Researcher: The target is a DUF7000 domain-containing protein, with this sequence: MDSMNDLIREYTNQLNTGRIQEAYRGIMSFMSDLRTYLTERYPNYVTGSLYFGYMDMTYFAFSPTALRDRKLKIAIVYLHKESRFEVWLGAINRKVQAKYIEFFRLKNIGQYKLSQVSPGVDSILESILSDRPDFDNPEELKKEIERKTIEFAESVTLMLNR

The starting binder is this nanobody, numbered sequentially along its chain: QVQLAESGGGLVQPGGSLRLSCSASGGINRFYIVGWYRQAPGKQRELVASIRNDIEGTTNYADSVKGRFTISRDNVEKRVYLEMNNLKPEDTAVYYCNAETIFFEYWGQGTQVTVSS

Structure prediction before any mutation:
């Protein structure tokens, strides 16, 4: 196993050109703009604070207010290692998570991914919003994410009511 | 099971100060946002202050406490603090630490703050 000094040396070496810092800033700026855009357009959704993360996940909640009574939330997530945007359904605790995993097991969930209860897995359903996001076309990327997120939220809501 | 622990409450005179502290089993730094809420008798629980676990340490405050209260994170002690200055009787409440992951919500048991002569 590498020592902490070895890990920090590698970390420092990767940062020497400033390119990682510029990319990280770009991702955070995009997520912040996306969050603002969605907040202004969807008053019937609750938009949470942006979590920047430690280069693992960056996310914010974006949930129809109707999910509150079910103790469910929806979040838009950027997965840094995968370079991918996803939308996740989750619950406020493991008990509610497990309940709805069983509920959705009996539904036609199409291309959505059903989660299993395990350590580190907090979601119920997941869907890909953008697998190869084009940050050089941020307006189109924002609209793609918006469209697919709304489709996911509406599909989930429909399944919950049937 | 994550447990949040609050400390630092008590009885104080108007105009006085208190410092609340919040810690978590497994470390407070793993939560993306940590906040202090308060609930006075007969009232709903309300946000007092929050701090994000980001590079900037972005904070948010209720209007009623701006300029008097300061939320901060201590990475060495691995705690989140609420410094409460110029306390007023209307600040009397049970103060709760709240911490969140992407979906999960955790609450402490609360610490009483009483501002009275």
């Amino acid at each position: 196993m590498d020592s902490m000094n070895d890990l920090i040396r590698e970390y420092t070496n990767q940062l020497n050109t400033g390119r990682i810092q510029e990319a990280y800033r770009g991702i955070m700026s995009f997520m912040s703009d996306l969050r603002t855009y969605l907040t202004e357009r969807y008053p019937n959704y609750v938009t949470g604070s942006l979590y920047f993360g430690y280069m693992d996940m960056t996310y914010f909640a974006f949930s129809p207010t109707a999910l509150r009574d079910r103790k469910l939330k929806i979040a838009i997530v950027y997965l840094h290692k995968e370079s991918r945007f996803e939308v996740w359904l989750g619950a406020i605790n493991r008990k509610v998570q497990a309940k709805y995993i069983e509920f959705f097991r009996l539904k036609n969930i199409g291309q959505y991914k059903l989660s299993q209860v395990s350590p580190g897995v907090d979601s119920i359903l997941e869907s890909i919003l953008s697998d190869r996001p084009d940050f050089d076309n941020p307006e189109e990327l924002k609209k793609e994410i918006e469209r697919k997120t709304i489709e996911f939220a509406e599909s989930v809501t429909l399944m919950l009511n049937r | 099971q994550v447990q949040l622990a609050e400390s630092g409450g008590g009885l104080v005179q108007p105009g006085g100060s208190l410092r609340l502290s919040c810690s978590a089993s497994g470390g407070i730094n793993r939560f993306y946002i940590v906040g202090w809420y308060r609930q006075a008798p007969g009232k709903q629980r309300e946000l007092v202050a929050s701090i994000r676990n980001d590079i900037e340490g972005t904070t948010n405050y209720a209007d009623s406490v701006k300029g008097r209260f300061t939320i901060s994170r201590d990475n060495v002690e691995k705690r989140v603090y609420l410094e409460m200055n110029n306390l007023k009787p209307e600040d009397t409440a049970v103060y709760y630490c709240n911490a969140e992951t992407i979906f999960f919500e955790y609450w402490g048991q609360g610490t009483q703050v009483t501002v009275s002569s």

Modeller: Every structure and binding outcome here comes from prediction, and nothing is measured.

Researcher: True or false: E to G at position 105 of the binder boosts its predicted affinity.

Modeller: False; predicted affinity goes down. In CDR3, E105 forms a salt bridge with target K73, rests against target I92 and shares a backbone hydrogen bond with it. The glycine variant cannot be placed reliably. Glycine has no side chain to pair with lysine, which may explain the loss. The starting design remains the parent, the one the next mutations are made on.

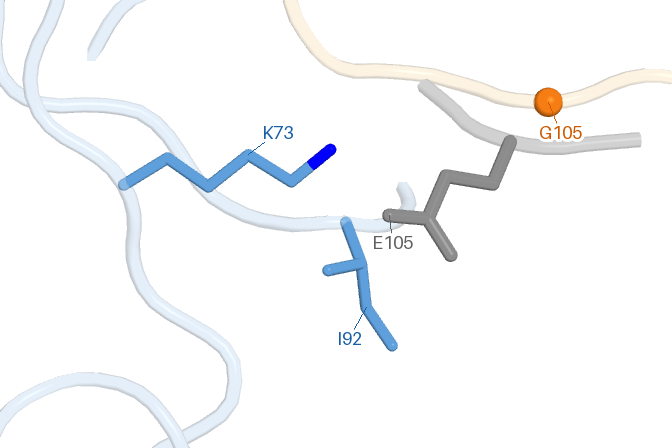
E to G at position 105 beside target K73 and I92, with the old side chain gray, the new residue orange and target residues blue. The close-ups each come from a single predicted structure, whose polar contacts are dashed; the text counts only contacts that most of the models share.

Researcher: I need a binder at least as good as the parent. Does I to W at position 102, with F to W at position 104, clear that bar?

Modeller: No, it is predicted to fall short. Binder I102 lies against target Y59, A75 and W88, while binder F104 covers target A91 through R94 and D122. No dependable binding arrangement emerges for the variant. Tryptophan may be too bulky at either site, but this round cannot say which.

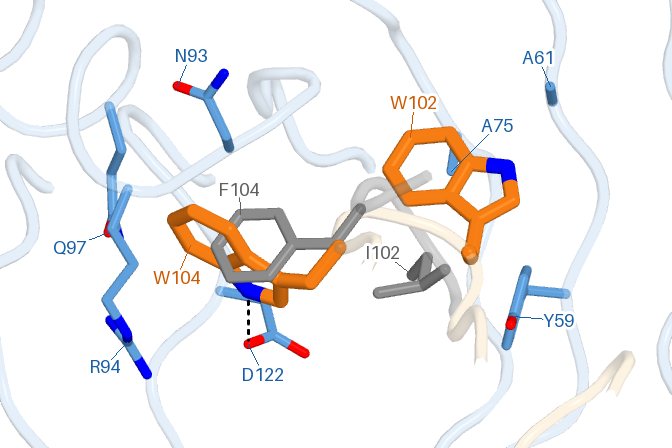
I to W at position 102 and F to W at position 104, with target Y59, A75, N93, R94 and D122.

Researcher: Is binding expected to improve with I to L at position 33 and D to I at position 54?

Modeller: No, it is expected to worsen. Binder I33 only grazes target S49, and binder D54, in CDR2, leans on target F52. The variant's placement is uncertain, and those sparse contacts do not explain the decline.

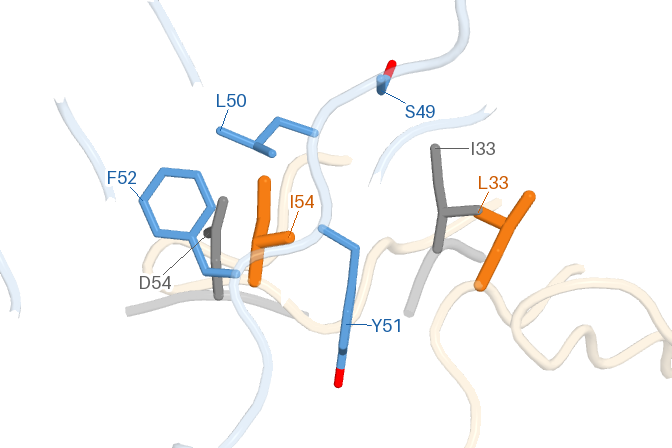
I to L at position 33 and D to I at position 54, with target S49 through F52.

Researcher: True or false: I to V at position 102 plus F to M at position 103 raises modelled affinity.

Modeller: False; modelled affinity drops. Binder F103 nestles among target K73, A75, W88, L89, G90, D122 and S123, with a backbone hydrogen bond to K73. The variant finds no convincing fit. Valine shortens position 102 and methionine replaces a flat ring with a flexible chain, so staying hydrophobic is apparently not enough.

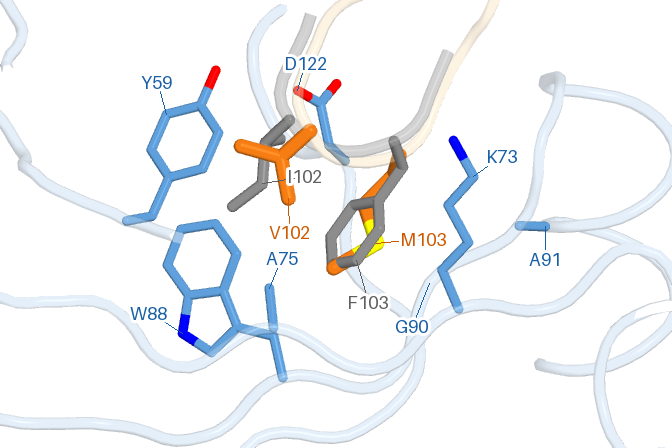
I to V at position 102 and F to M at position 103, with target Y59, K73, A75 and W88.

Researcher: Does I to S at position 33, with F to W at position 103, at least match the parent?

Modeller: No, its predicted binding is weaker. The mutations alter both the light touch on target S49 and the ring enclosed near target W88, and the resulting complex is uncertain. Crowding by tryptophan is plausible, though the polar serine could also contribute.

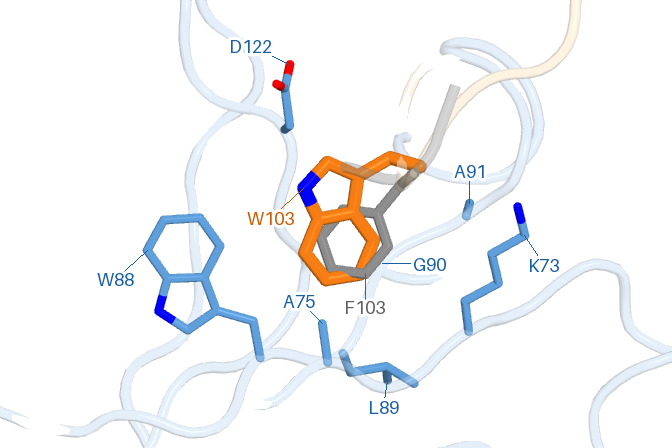
F to W at position 103, with target K73, A75, W88, G90 and D122.

Researcher: Does the predicted binding get better with R to Q at position 52?

Modeller: Yes, far better. Like arginine, binder Q52 hydrogen-bonds to the backbone of target L50, but it also settles against target Y51. Binder N53 gains a backbone hydrogen bond to that tyrosine, binder D54 gains contact with it, and binder Y32 reaches target M57. Binder I102 gives up its backbone hydrogen bond to target Y59. The shorter, neutral side chain probably lets CDR2 sit closer. This becomes the parent.

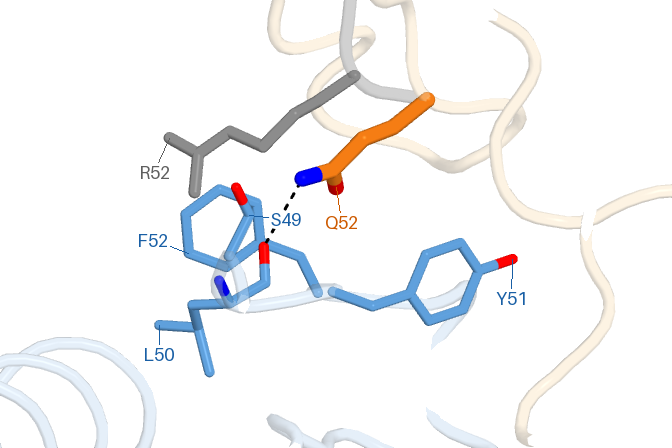
R to Q at position 52, with target S49, L50, Y51 and F52.

Researcher: True or false: D to V at position 54 increases computed affinity.

Modeller: False; computed affinity decreases. In this parent, D54 hydrogen-bonds to the backbone of target F52 and G53, and through its own backbone to target Y54. Valine still touches that loop but makes none of these bonds, and binder N53, I55 and E56 lose hydrogen bonds too. Its branched, nonpolar side chain may disturb the shape of CDR2.

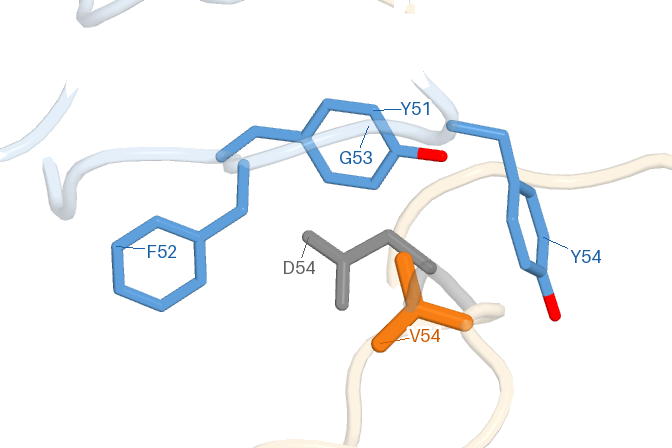
D to V at position 54, with target Y51, F52, G53 and Y54.

Researcher: Does F to D at position 103 give a binder as good as the parent?

Modeller: No, it is predicted to fall far short. The parent's ring fits between target strand residues K73 to A75 and W88 to G90. With aspartate, there is no trustworthy placement. A small, charged group would likely leave that space unfilled and be costly to remove from water, even with target K73 nearby.

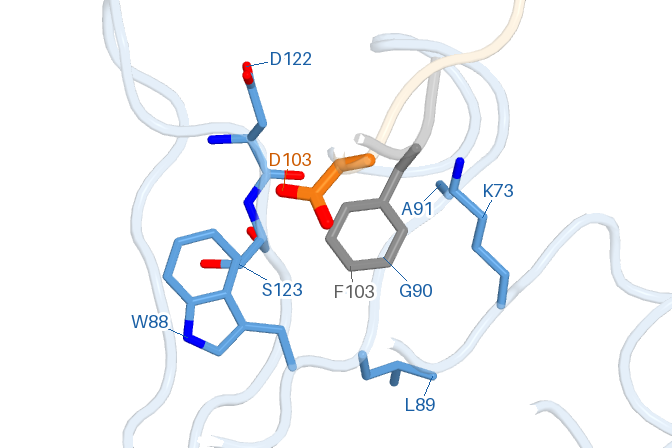
F to D at position 103, with target K73, W88, G90, D122 and S123.

Researcher: Is the target bound better in the predictions with T to I at position 101?

Modeller: No, worse. Binder T101 hydrogen-bonds to target D122, whereas isoleucine has no hydroxyl and merely brushes target Y59. Binder Y32 leaves target M57 and Y59 for S49, and binder Q52 moves its hydrogen bond from target L50 to S49. A new salt bridge from binder E100 to target K73 does not compensate. The hydroxyl seems to help align the interface.

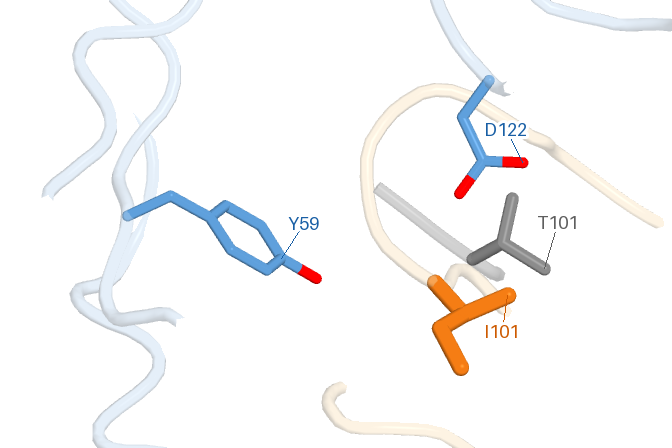
T to I at position 101, with target Y59 and D122.

Researcher: True or false: F to W at position 103 with F to Y at position 104 lifts predicted affinity.

Modeller: False; predicted affinity falls sharply. Binder F103 fills the space beside target W88, and binder F104 lies along target A91 through R94. The variant has no clear docking position. Both replacements add bulk and a polar group, and either could spoil a close fit.

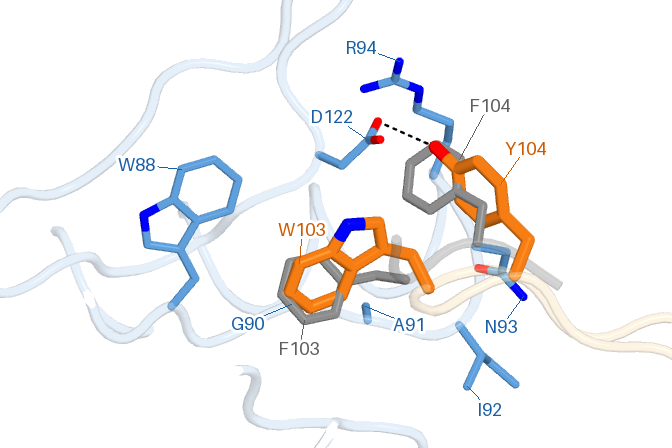
F to W at position 103 and F to Y at position 104, with target W88, G90 through R94 and D122.

Researcher: Does D to G at position 54, together with E to F at position 56, meet the parent's standard?

Modeller: Yes, and its predicted binding surpasses it. Binder G54 gives up the aspartate's side-chain contacts but keeps the backbone hydrogen bond to target Y54. At position 56, a hydrogen bond to target Y24 gives way to a ring lying against it, while contact with target F52 persists. Binder N53 trades its backbone bond to target Y51 for a hydrogen bond and contact with target Y54, and binder I102 loses touch with target M57.

Glycine may allow a turn that valine resists, and phenylalanine may suit its aromatic neighbours, but neither mutation can be credited alone. Both join Q52 in the new parent.

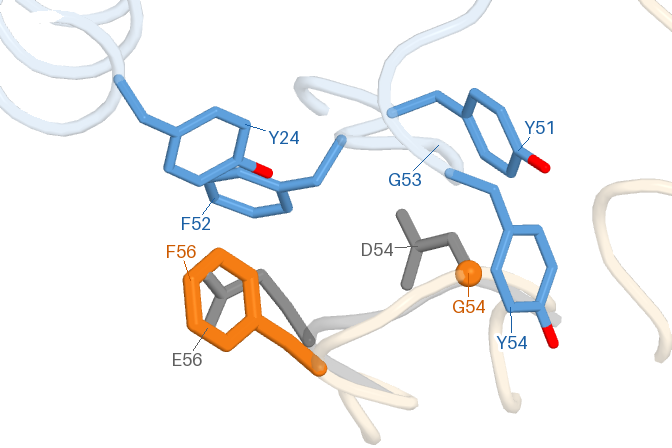
D to G at position 54 and E to F at position 56, with target Y24 and Y51 through Y54.

Researcher: Does modelled binding improve with Y to F at position 32 and F to Y at position 103?

Modeller: No, it gets much worse. In CDR1, Y32 rests on target Y51 and Y59, while binder F103 is closely surrounded. Removing a hydroxyl from the first and adding one to the second leaves the binding arrangement unresolved. A buried hydroxyl without a partner at 103 is a possible cause, though the change at 32 is not ruled out.

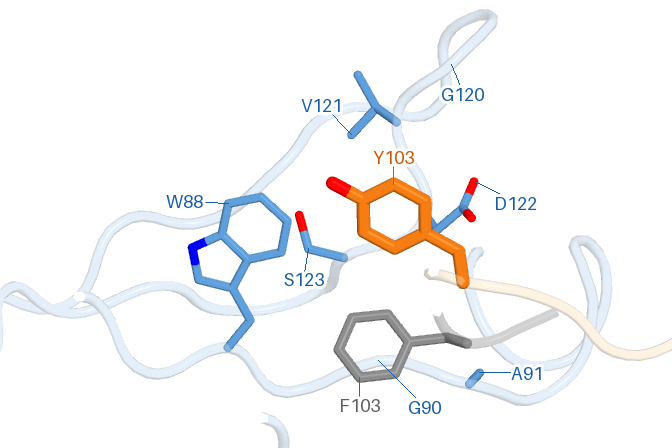
F to Y at position 103, with the variant laid onto the earlier design's pose near target W88, G90, V121 and D122.

Researcher: True or false: F to Y at position 103 plus E to D at position 105 strengthens predicted binding.

Modeller: False; predicted binding weakens greatly. This variant also lacks a reliable fit. Aspartate keeps the charge of binder E105 but may not reach target K73. Tyrosine at 103 is common to this round and the previous one, which suggests it fits poorly beside target W88, although neither round isolates it.

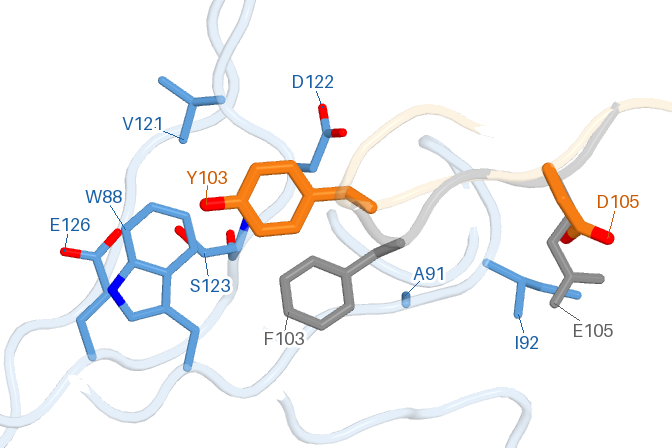
F to Y at position 103 and E to D at position 105, laid onto the earlier design's pose near target W88, I92 and D122.

Researcher: Does Y to I at position 32, with N to V at position 53, hold level with the parent?

Modeller: No, its computed affinity is far lower. Binder I32 still meets target Y51 and Y59, but binder V53 only skims target Y51 and Y54, losing asparagine's hydrogen bond to the latter. Binder Q52 and G54 lose their hydrogen bonds to target F52 and Y54 respectively, although binder E100 gains a salt bridge to target K73. A loosened CDR2 may be responsible, and either mutation could contribute.

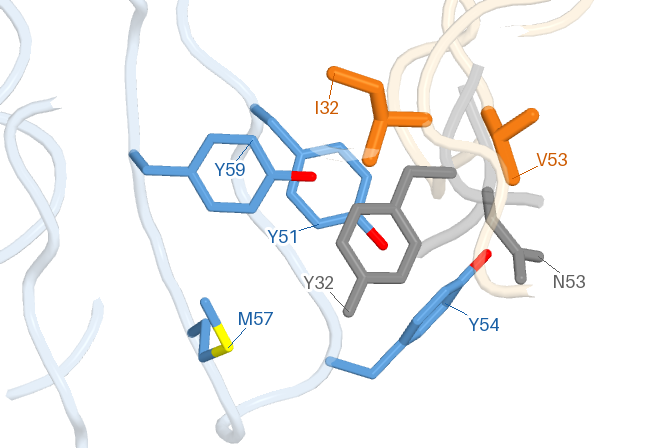
Y to I at position 32 and N to V at position 53, with target Y51, Y54, M57 and Y59.

Researcher: Is binding predicted to be better with I to E at position 55 and E to G at position 105?

Modeller: No, far worse. Binder I55 lies against target Y54 and M55 and shares a backbone hydrogen bond with target G53, whereas glutamate hardly reaches Y54. Binder G105 keeps the backbone bond to target I92 but has no salt bridge. Binder F56 also leaves target Y24 and F52, and binder F103 loses its backbone bond to target K73. Both loops appear to loosen, so the blame cannot be assigned to one mutation.

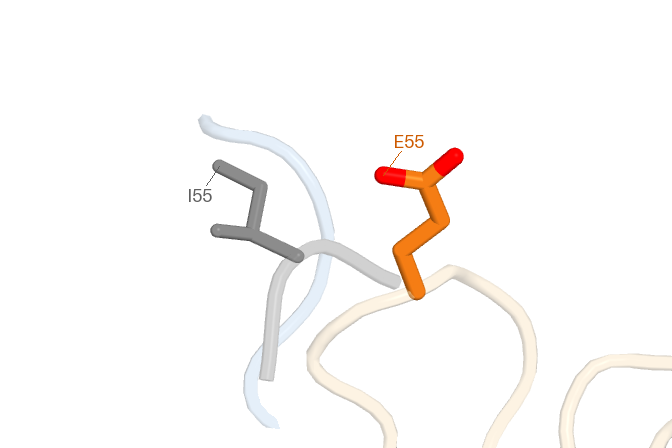
I to E at position 55, with the old binder laid onto the new pose and no target residue close enough to draw.

Researcher: True or false: I to Y at position 102 boosts expected affinity.

Modeller: False; expected affinity drops steeply. Binder I102 tucks among target Y59, A75, W88 and D122, and the tyrosine variant cannot be positioned with confidence. The site probably lacks room for a large ring, consistent with the earlier round that included tryptophan here.

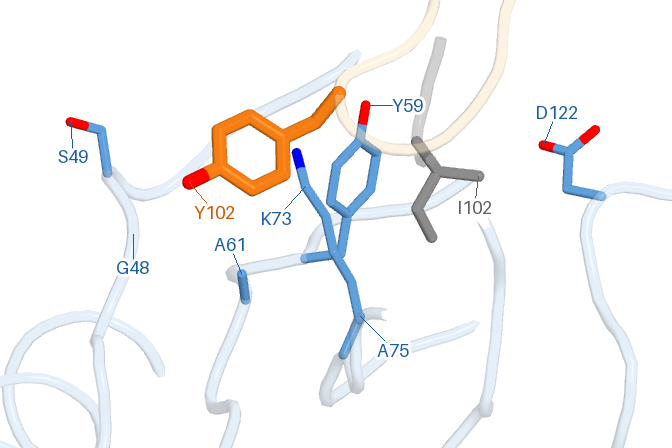
I to Y at position 102, with target Y59, A61, K73, A75 and D122.

Researcher: Which design comes out best overall?

Modeller: The one carrying R to Q at position 52, D to G at position 54 and E to F at position 56. It is predicted to bind far better than the start, with moderate confidence in its interface. Its sequence is: QVQLAESGGGLVQPGGSLRLSCSASGGINRFYIVGWYRQAPGKQRELVASIQNGIFGTTNYADSVKGRFTISRDNVEKRVYLEMNNLKPEDTAVYYCNAETIFFEYWGQGTQVTVSS

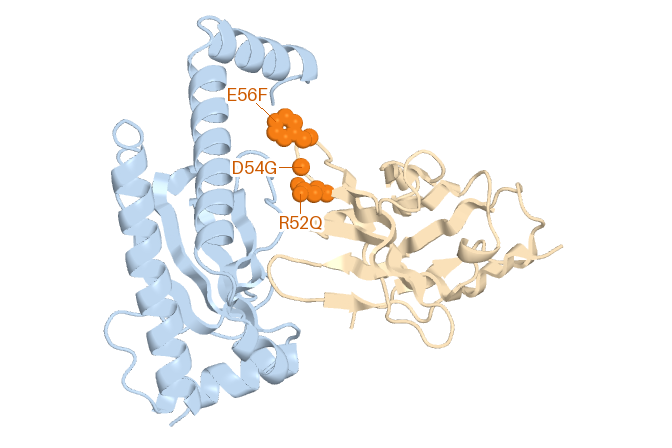
The whole final complex, with the target pale blue, the binder pale orange and side chains that differ from the start as orange spheres.

Researcher: What does this target want from a binder?

Modeller: The predictions favor a closely fitted hydrophobic CDR3: I102 against target Y59, A75 and W88, F103 between the strands bearing target K73 and W88, and F104 along target A91 through R94. Polar residues flank it, with a hydroxyl at 101 for target D122 and glutamate at 105 for target K73.

Around the target's loop from L50 to M55, they favor neutral glutamine at binder position 52, the clearest single gain. The preferred binder also has aromatic Y32, hydrogen-bonding N53 and hydrophobic I55, plus flexible G54 paired with F56, whose ring meets target Y24 and F52.

They disfavor aspartate at 103, tyrosine at 102, and branched nonpolar side chains at 54 or 101. Every variant replacing I102, F103, F104 or E105 fares worse, though most carry a second mutation. The predictions therefore favor preserving CDR3 and refining how CDR2 fits the target's aromatic loop.